# Side-chain changes in a nanobody designed against a phage head-tail adaptor

The target is a phage head-tail adaptor from Paracoccaceae, possibly a single domain of it.

Target sequence: MIKADFYKPTITKGDYQEDILSWAHQFSSGVKTKTVTFKDILAAQQSVSDVSLLVYCRKNPNTMAIESNWQVELAGDRYEVNGIDANPSNRAEIILYCERVTP

Starting nanobody (the binder, numbered sequentially along the chain): QVQLQESGGGLVQAGGSLRLSCAASGSSFHLYAFGWYRQAPGKQRELVAVILSRRTNYADSVKGRFTISRDNAKNTVYLQMDSLRPEDTAVYYCNALFRYSPDLDYWGQGTQVTVSS

In silico complex, binder last:
């Protein structure tokens, strides 16, 4: 189990009425992770830029609120939640399909 | 669970164009990488083109002539084939790989492309 911090995308107005994207911390939770190596049929594809991560969370009111496009921070890296399996074979968990965020 | 159906194949003269379509069923289209492969009689299946979310790559033999694209709203992958040559004659297969499990891939049944001289 490692500590993960979950962030929701939030749009606010700047001083000039422009939309500003920010990331609002929602909760922390212990998670299990699995790095997924995509079979790379692109000869130059590097795992660093396309790191895919499975994140296993215990099902509870906090983790059930997670949506696609939230971000999760764990082990010093930031990931975007691209998909959610809310009904895996282990009904006590949910699975997040995550990709590393590139600046 | 993805089902793939190719279409758009046919007979075309050398120098002509065809556009192949691969319709994918399912609600998780964006979580897949897609590829086009081809197999000519008596030859091994070969990769033609691949697309992740936005990144593409091509076999050297088709670079500059073929373009892979995807339309997430229609759950469809395309292969635009221009400047066709008789050597492009093959059955073309669509392939989907689930990005989060390397052992989950799916294949269509193929569509025949025949390029006459």
């Amino acid at each position: 189990m490692i500590k993960a911090d979950f962030y929701k995308p939030t749009i606010t107005k700047g001083d000039y009425q422009e939309d500003i994207l920010s990331w609002a911390h929602q909760f922390s939770s212990g998670v299990k992770t699995k790095t997924v190596t995509f079979k790379d049929i692109l000869a130059a594809q590097q795992s660093v830029s396309d790191v895919s991560l499975l994140v296993y969370c215990r099902k509870n009111p906090n983790t059930m609120a997670i949506e696609s496009n939230w971000q999760v921070e764990l082990a010093g890296d930031r990931y975007e939640v691209n998909g959610i399996d809310a009904n895996p074979s282990n009904r006590a968990e949910i699975i997040l399909y995550c990709e590393r965020v590139t600046p | 669970q993805v089902q793939l159906q190719e279409s758009g194949g046919g007979l075309v003269q050398a120098g002509g164009s065809l556009r192949l379509s691969c319709a994918a069923s399912g609600s998780s289209f964006h979580l897949y990488a897609f590829g086009w492969y081809r197999q000519a009689p008596g030859k091994q299946r070969e990769l033609v083109a691949v697309i992740l979310s936005r990144r593409t790559n091509y076999a050297d033999s088709v670079k500059g002539r073929f373009t892979i694209s995807r339309d997430n709203a229609k759950n469809t992958v395309y292969l635009q084939m221009d400047s066709l040559r008789p050597e492009d004659t093959a059955v073309y297969y669509c392939n989907a790989l689930f990005r989060y499990s390397p052992d989950l891939d799916y294949w269509g049944q193929g569509t025949q492309v025949t390029v006459s001289s």

All structures and binding effects described here are computer predictions, not measurements.

## Contacts of CDR1 and CDR3

The first candidate changes the binder's Gly35→Thr and Pro102→Glu. Predicted binding is improved, and it becomes the current lead. In CDR1, Thr35 grazes target Ile41, where glycine had no stable contact. In CDR3, proline's packing on target Val36 gives way to light contacts with Val36, Thr37 and Lys39, while binder Asn57 leaves target Leu42. A negative charge near the lysine may help, but the two changes are not separated.

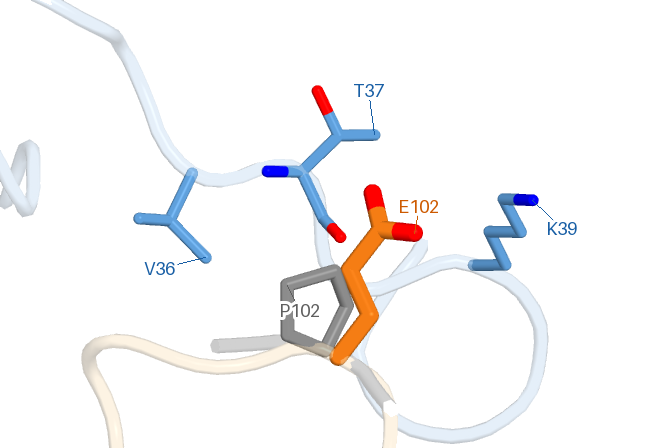
Pro102→Glu beside target Val36, Thr37 and Lys39, with the old side chain gray, the new one orange and target residues blue. These views use one predicted model apiece and draw its polar contacts as dashes; the description keeps to bonds found in a majority of the models.

Leu31→Val with Thr56→Leu is predicted to weaken binding greatly, and neither is kept. In the current lead, CDR1's Leu31 rests on target Asn82 and Tyr97, while CDR2's Thr56 only brushes target Gln45. The candidate has no reliable placement on the target, so its contacts are unknown. The shorter valine may fail to reach leucine's partners.

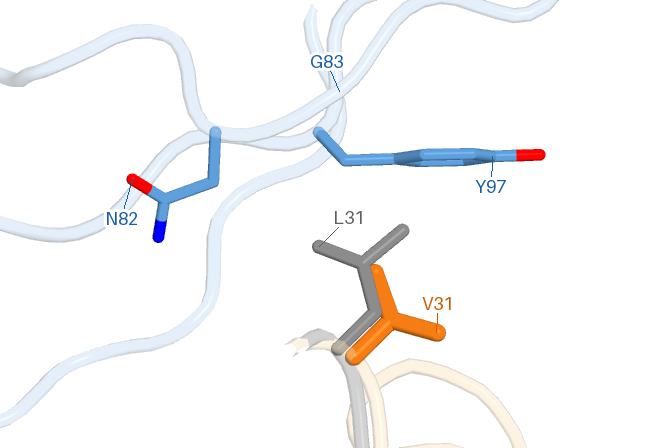
Leu31→Val near target Asn82, Gly83 and Tyr97, overlaid on the earlier pose.

With Phe98→Ser and Ser101→Leu, both in CDR3, predicted binding falls sharply and the current lead stands. Phe98 lies against target Tyr97, whereas Ser101 skims target Val36 and Phe38. No dependable binding mode emerges, plausibly because serine cannot replace the contact between two aromatic rings.

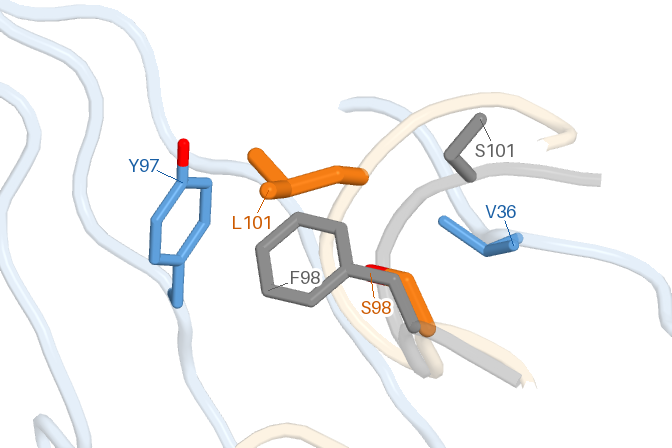
Phe98→Ser and Ser101→Leu near target Val36 and Tyr97, overlaid on the earlier pose.

Combining Tyr100→Ile and Ser101→Ile also greatly reduces predicted binding, and the pair is dropped. Binder Tyr100 sits against target Ser52, Leu53, Leu54, Tyr97 and Cys98, and hydrogen-bonds to Asn82 and the Cys98 backbone. Isoleucine has neither its broad ring nor its hydroxyl, which probably matters more than serine's marginal contacts. The candidate's position is uncertain.

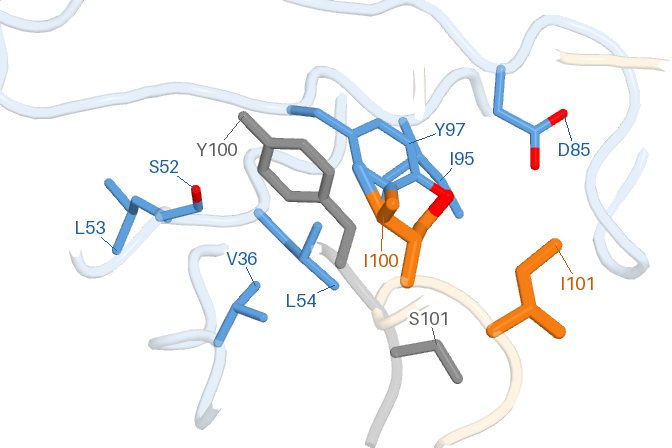
Tyr100→Ile and Ser101→Ile among target residues including Val36, Ser52, Leu54 and Tyr97.

The next candidate, Val50→Ala with Arg99→Trp, is predicted to bind far more weakly and is discarded. CDR2's Val50 contacts target Leu42, and CDR3's Arg99 lies on target Phe38 while forming a salt bridge with Glu99. Alanine offers less nonpolar surface and tryptophan has no charge. Either could explain why no convincing complex forms.

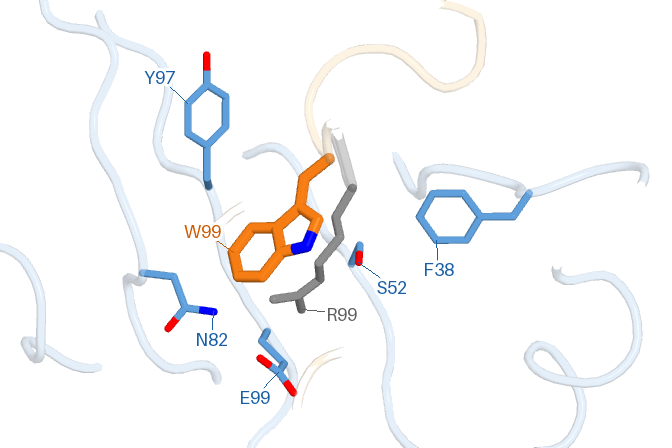
Arg99→Trp near target Phe38, Ser52 and Glu99, overlaid on the earlier pose.

## The target helix and neighboring contacts

Two CDR2 changes, Leu52→Gly and Thr56→Ser, improve predicted binding and enter the current lead. Leu52 had glancing contacts with target Phe38, Leu42, Gln45 and Asp50, and Thr56 with Gln45. Both replacements just touch target Val48.

The surrounding interface also shifts. Binder Tyr37 gains a hydrogen bond to target Gln45, framework Leu47 moves from target Ile41 to Leu42 and Ala44, and binder Arg99 leaves target Phe38. Removing bulk may let the target's short helix settle differently against the nanobody.

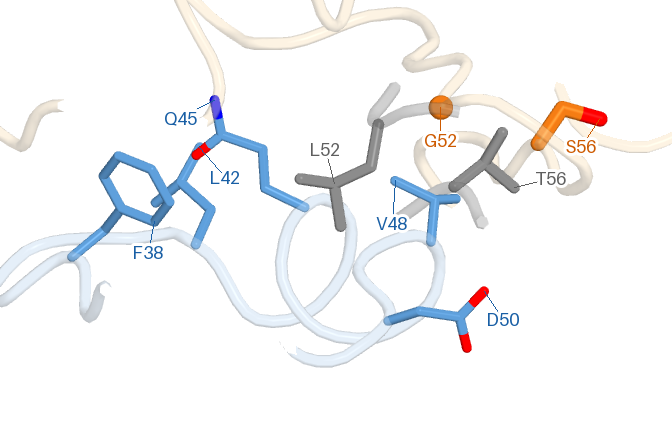
Leu52→Gly and Thr56→Ser beside target Phe38, Leu42, Gln45, Val48 and Asp50.

Predicted binding drops steeply with Leu31→Phe and Glu102→Asn, so neither is adopted. Leu31 again gives up its fit on target Asn82 and Tyr97, and Glu102 had lightly touched target Thr37, Phe38 and Lys39. The candidate cannot be placed reliably. Results with both a smaller and a larger residue suggest that leucine suits position 31, although each came with a second change.

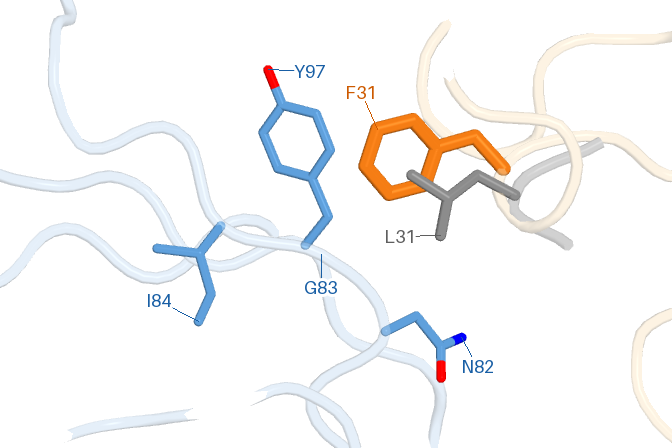
Leu31→Phe beside target Asn82, Gly83, Ile84 and Tyr97.

Thr35→Gln with Asn57→Ser is predicted to weaken binding, and the current lead is retained. Thr35 had grazed target Gln45, but the longer glutamine finds no lasting partner. In CDR2, Ser57 contacts target Ala44 in place of asparagine's hydrogen bond to Ser47. Binder Tyr37 loses its bond to target Gln45, and binder Leu47 its packing on Leu42 and Ala44, suggesting a looser hold on the helix.

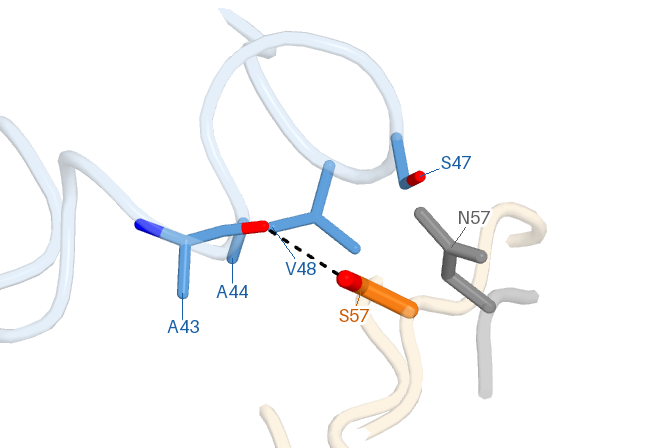
Asn57→Ser beside target Ala43, Ala44, Ser47 and Val48.

For Val50→Tyr and Ser101→Tyr, predicted binding is much reduced, and both are set aside. Val50 now nestles against target Ala44, Gln45 and Val48, while Ser101 remains at the edge of target Val36 and Phe38. No settled arrangement is found. Tyrosine may crowd the helix where alanine earlier offered too little, though position 101 could also contribute.

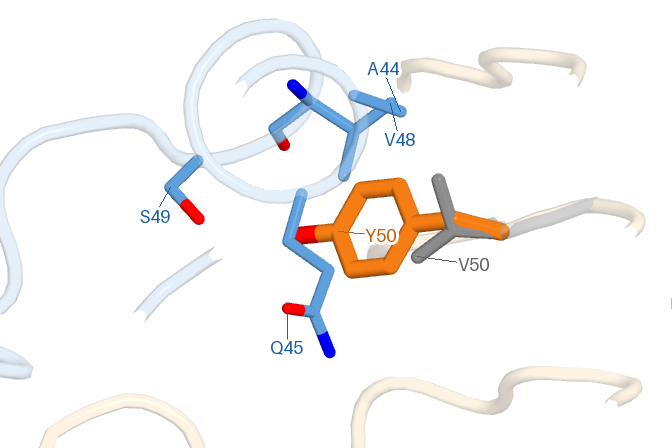
Val50→Tyr near target Ala44, Gln45, Val48 and Ser49, overlaid on the earlier pose.

## CDR3 on the target strands

Leu97→Ala with Tyr100→Ser produces a large loss in predicted binding and is not carried forward. Binder Leu97 covers target Phe38, and Tyr100 supplies its extensive packing and hydrogen bonds on the strands. Both replacements remove much of the side chain, which likely explains the lack of a credible complex.

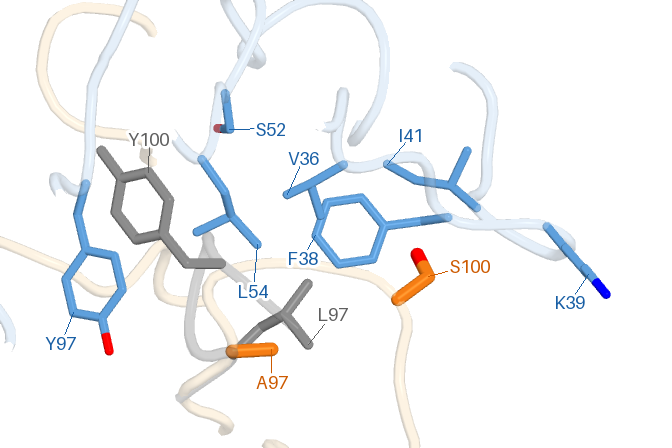
Tyr100→Ser and Leu97→Ala near target Phe38, Ile41, Ser52, Leu54 and Tyr97, overlaid on the earlier pose.

The changes Phe98→Leu and Arg99→Met are predicted to weaken binding severely, leaving the current lead in place. Phe98 packs with target Tyr97, and Arg99 pairs with target Glu99 while its backbone bonds to Ser52. The candidate's orientation is unresolved. The replacements are broadly similar in size to the originals, so aromatic character, positive charge or both appear to matter.

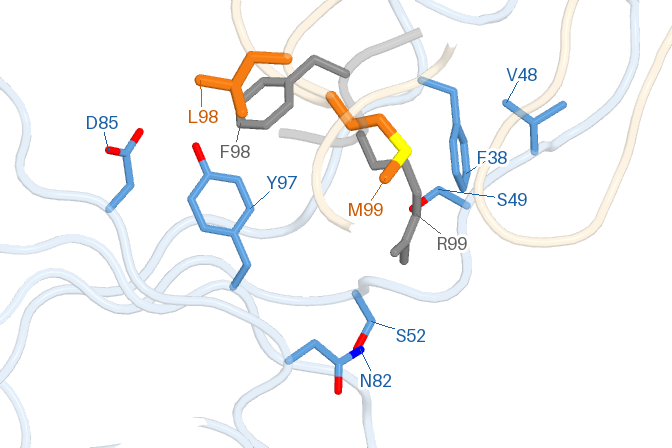
Arg99→Met and Phe98→Leu among target residues including Phe38, Ser52, Asn82 and Tyr97.

## CDR2 at the acidic patch and helix

With Arg54→Leu and Leu97→Val, predicted binding is greatly reduced and the candidate is dropped. Binder Arg54 forms salt bridges with target Asp50 and Glu99, and hydrogen bonds with Thr102 and the Arg100 backbone. Leucine's side chain can make none of these, and valine may fall short of target Phe38. No trustworthy placement results.

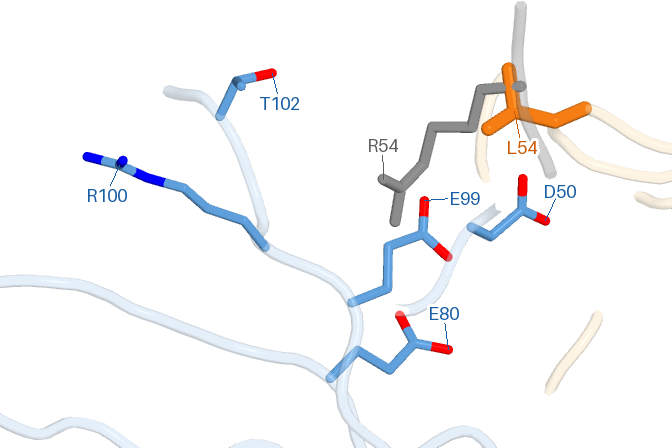
Arg54→Leu beside target Asp50, Glu80, Glu99, Arg100 and Thr102.

Ser53→Tyr with Glu102→Ala lowers predicted binding by a wide margin, and neither is retained. Ser53 hydrogen-bonds to target Glu99, whereas tyrosine bonds to Glu80 and Asn82 and packs against Asn82 and Glu99. Ala102 rests on target Phe38, replacing glutamate's light contacts. However, binder Arg55 loses its bond to the target Ser47 backbone, and binder Arg99 its backbone bond to target Ser52. The new contacts may come at the cost of displacing neighboring residues.

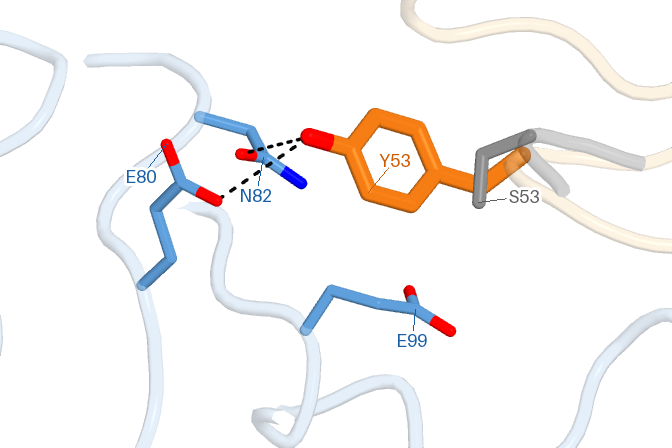
Ser53→Tyr beside target Glu80, Asn82 and Glu99.

A candidate carrying Arg54→Trp and Ser56→Tyr is predicted to bind much less well and is discarded. Ser56 had only brushed target Val48, but replacing Arg54 again removes the charge facing target Asp50 and Glu99. That loss, possibly compounded by two bulky rings, may be why no clear binding mode appears.

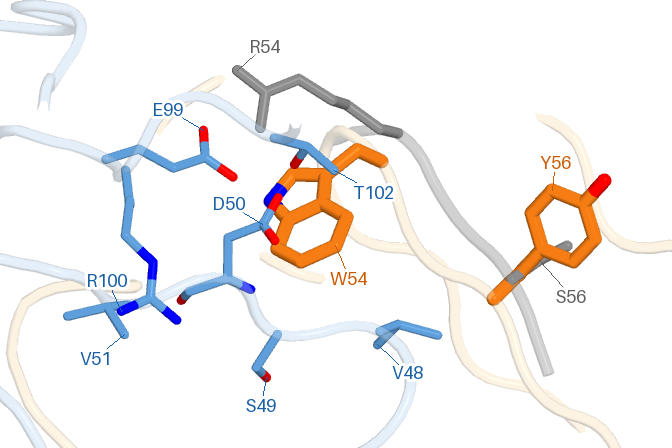
Arg54→Trp and Ser56→Tyr near target Val48, Asp50, Glu99 and Arg100, overlaid on the earlier pose.

Asn57→Phe with Leu104→Gly is predicted to strengthen binding, giving a new current lead. Phe57 trades asparagine's hydrogen bond to target Ser47 for packing on Ala44, and binder Leu47 loses contact with target Gln45. Position 104, in CDR3, has no persistent target contact before or after. Serine at 57 also reached Ala44, so any benefit may lie in the ring's larger nonpolar surface. An indirect effect of glycine remains possible.

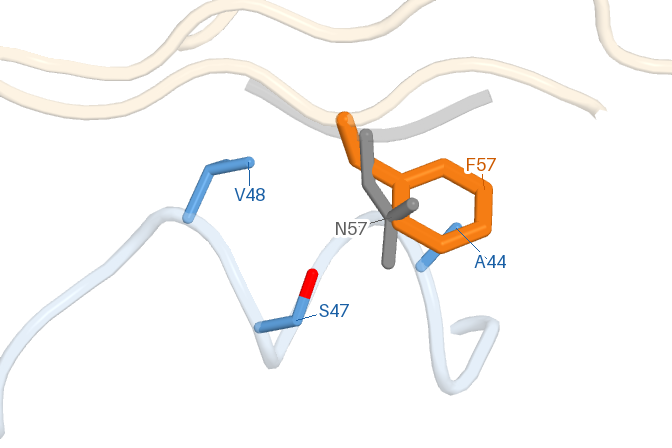
Asn57→Phe beside target Ala44, Ser47 and Val48.

Predicted binding declines drastically with Gly52→Tyr and Tyr100→Val, which are both left behind. Tyrosine restores bulk where glycine just touches target Val48, and valine removes the ring and hydroxyl that engage target Tyr97, Cys98 and Asn82. As with the other Tyr100 replacements, the complex is poorly defined.

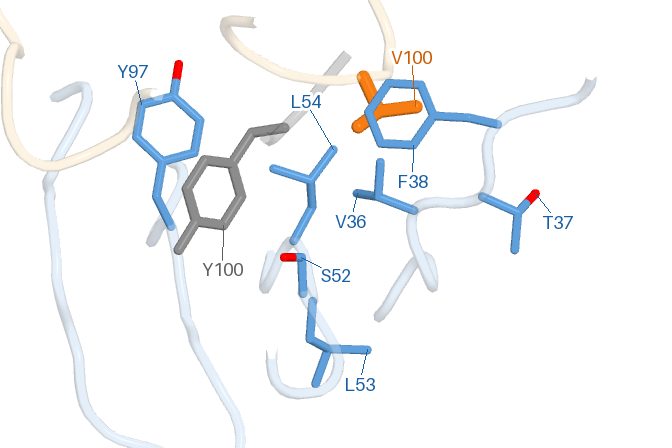
Tyr100→Val near target Val36, Phe38, Ser52, Leu54 and Tyr97, overlaid on the earlier pose.

With Arg54→Lys and Ser56→Leu, predicted binding is improved, and both join the current lead. Arg54 had paired with target Asp50, Glu80 and Glu99 and bonded to the Arg100 backbone. Lys54 keeps the Asp50 salt bridge, packs on Glu99 and makes a backbone-to-backbone hydrogen bond with Val48. Leu56, like serine, only grazes target Val48.

Binder Ser53 also gains hydrogen bonds to target Ser49, and binder Glu102 gains one to the target Thr37 backbone. Lysine may preserve the needed charge while letting CDR2 fit more closely. Leu56 is tolerated here, which points toward Leu31→Val in the earlier loss, although the surrounding residues differ.

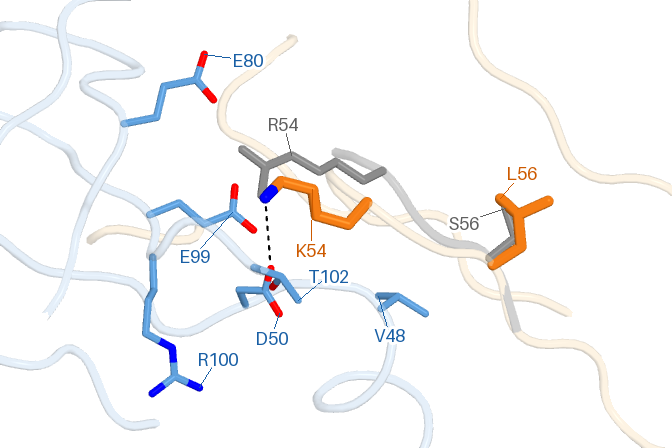
Arg54→Lys and Ser56→Leu beside target Val48, Asp50, Glu80, Glu99, Arg100 and Thr102.

## The assembled interface

The best design overall carries Gly35→Thr, Leu52→Gly, Arg54→Lys, Thr56→Leu, Asn57→Phe, Pro102→Glu and Leu104→Gly. Its predicted binding is greatly improved over the start, and its interface is modelled with confidence.

Final sequence: QVQLQESGGGLVQAGGSLRLSCAASGSSFHLYAFTWYRQAPGKQRELVAVIGSKRLFYADSVKGRFTISRDNAKNTVYLQMDSLRPEDTAVYYCNALFRYSEDGDYWGQGTQVTVSS

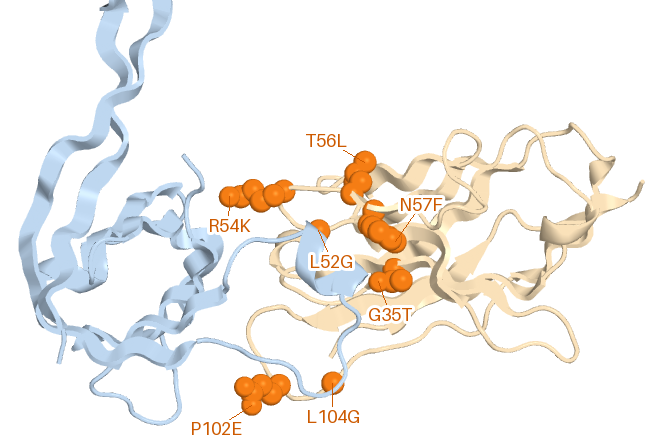
The whole final complex, with the target pale blue, the binder pale orange and side chains that differ from the start as orange spheres.

## What this target wants from a binder

On the target's strands, the predictions favor aromatic and nonpolar side chains. Binder Tyr100 combines broad packing with hydrogen bonds to target Asn82 and Cys98, while binder Phe98 and Leu31 cover target Tyr97. Nearby, binder Leu97 covers target Phe38 and Ile41.

Facing target Asp50 and Glu99, the predictions favor positive charge, supplied by binder Lys54, Arg55 and Arg99, with a small hydrogen-bonding serine at 53. Along the helix, they favor nonpolar packing from binder Leu47, Val50 and Phe57, room at position 52, and a compact Thr35 bonding to target Gln45. Binder Glu102 adds hydrogen bonds to target Thr37.

The predictions argue against replacing binder Tyr100, Phe98 or Leu31, shortening Leu97, removing the charge at 54 or 99, and placing large rings at 50, 52 or 53. Bulk at 101 and uncharged replacements for Glu102 also appear only in candidates with weaker predicted binding. Because every candidate carries two changes, these single-position preferences remain inferences.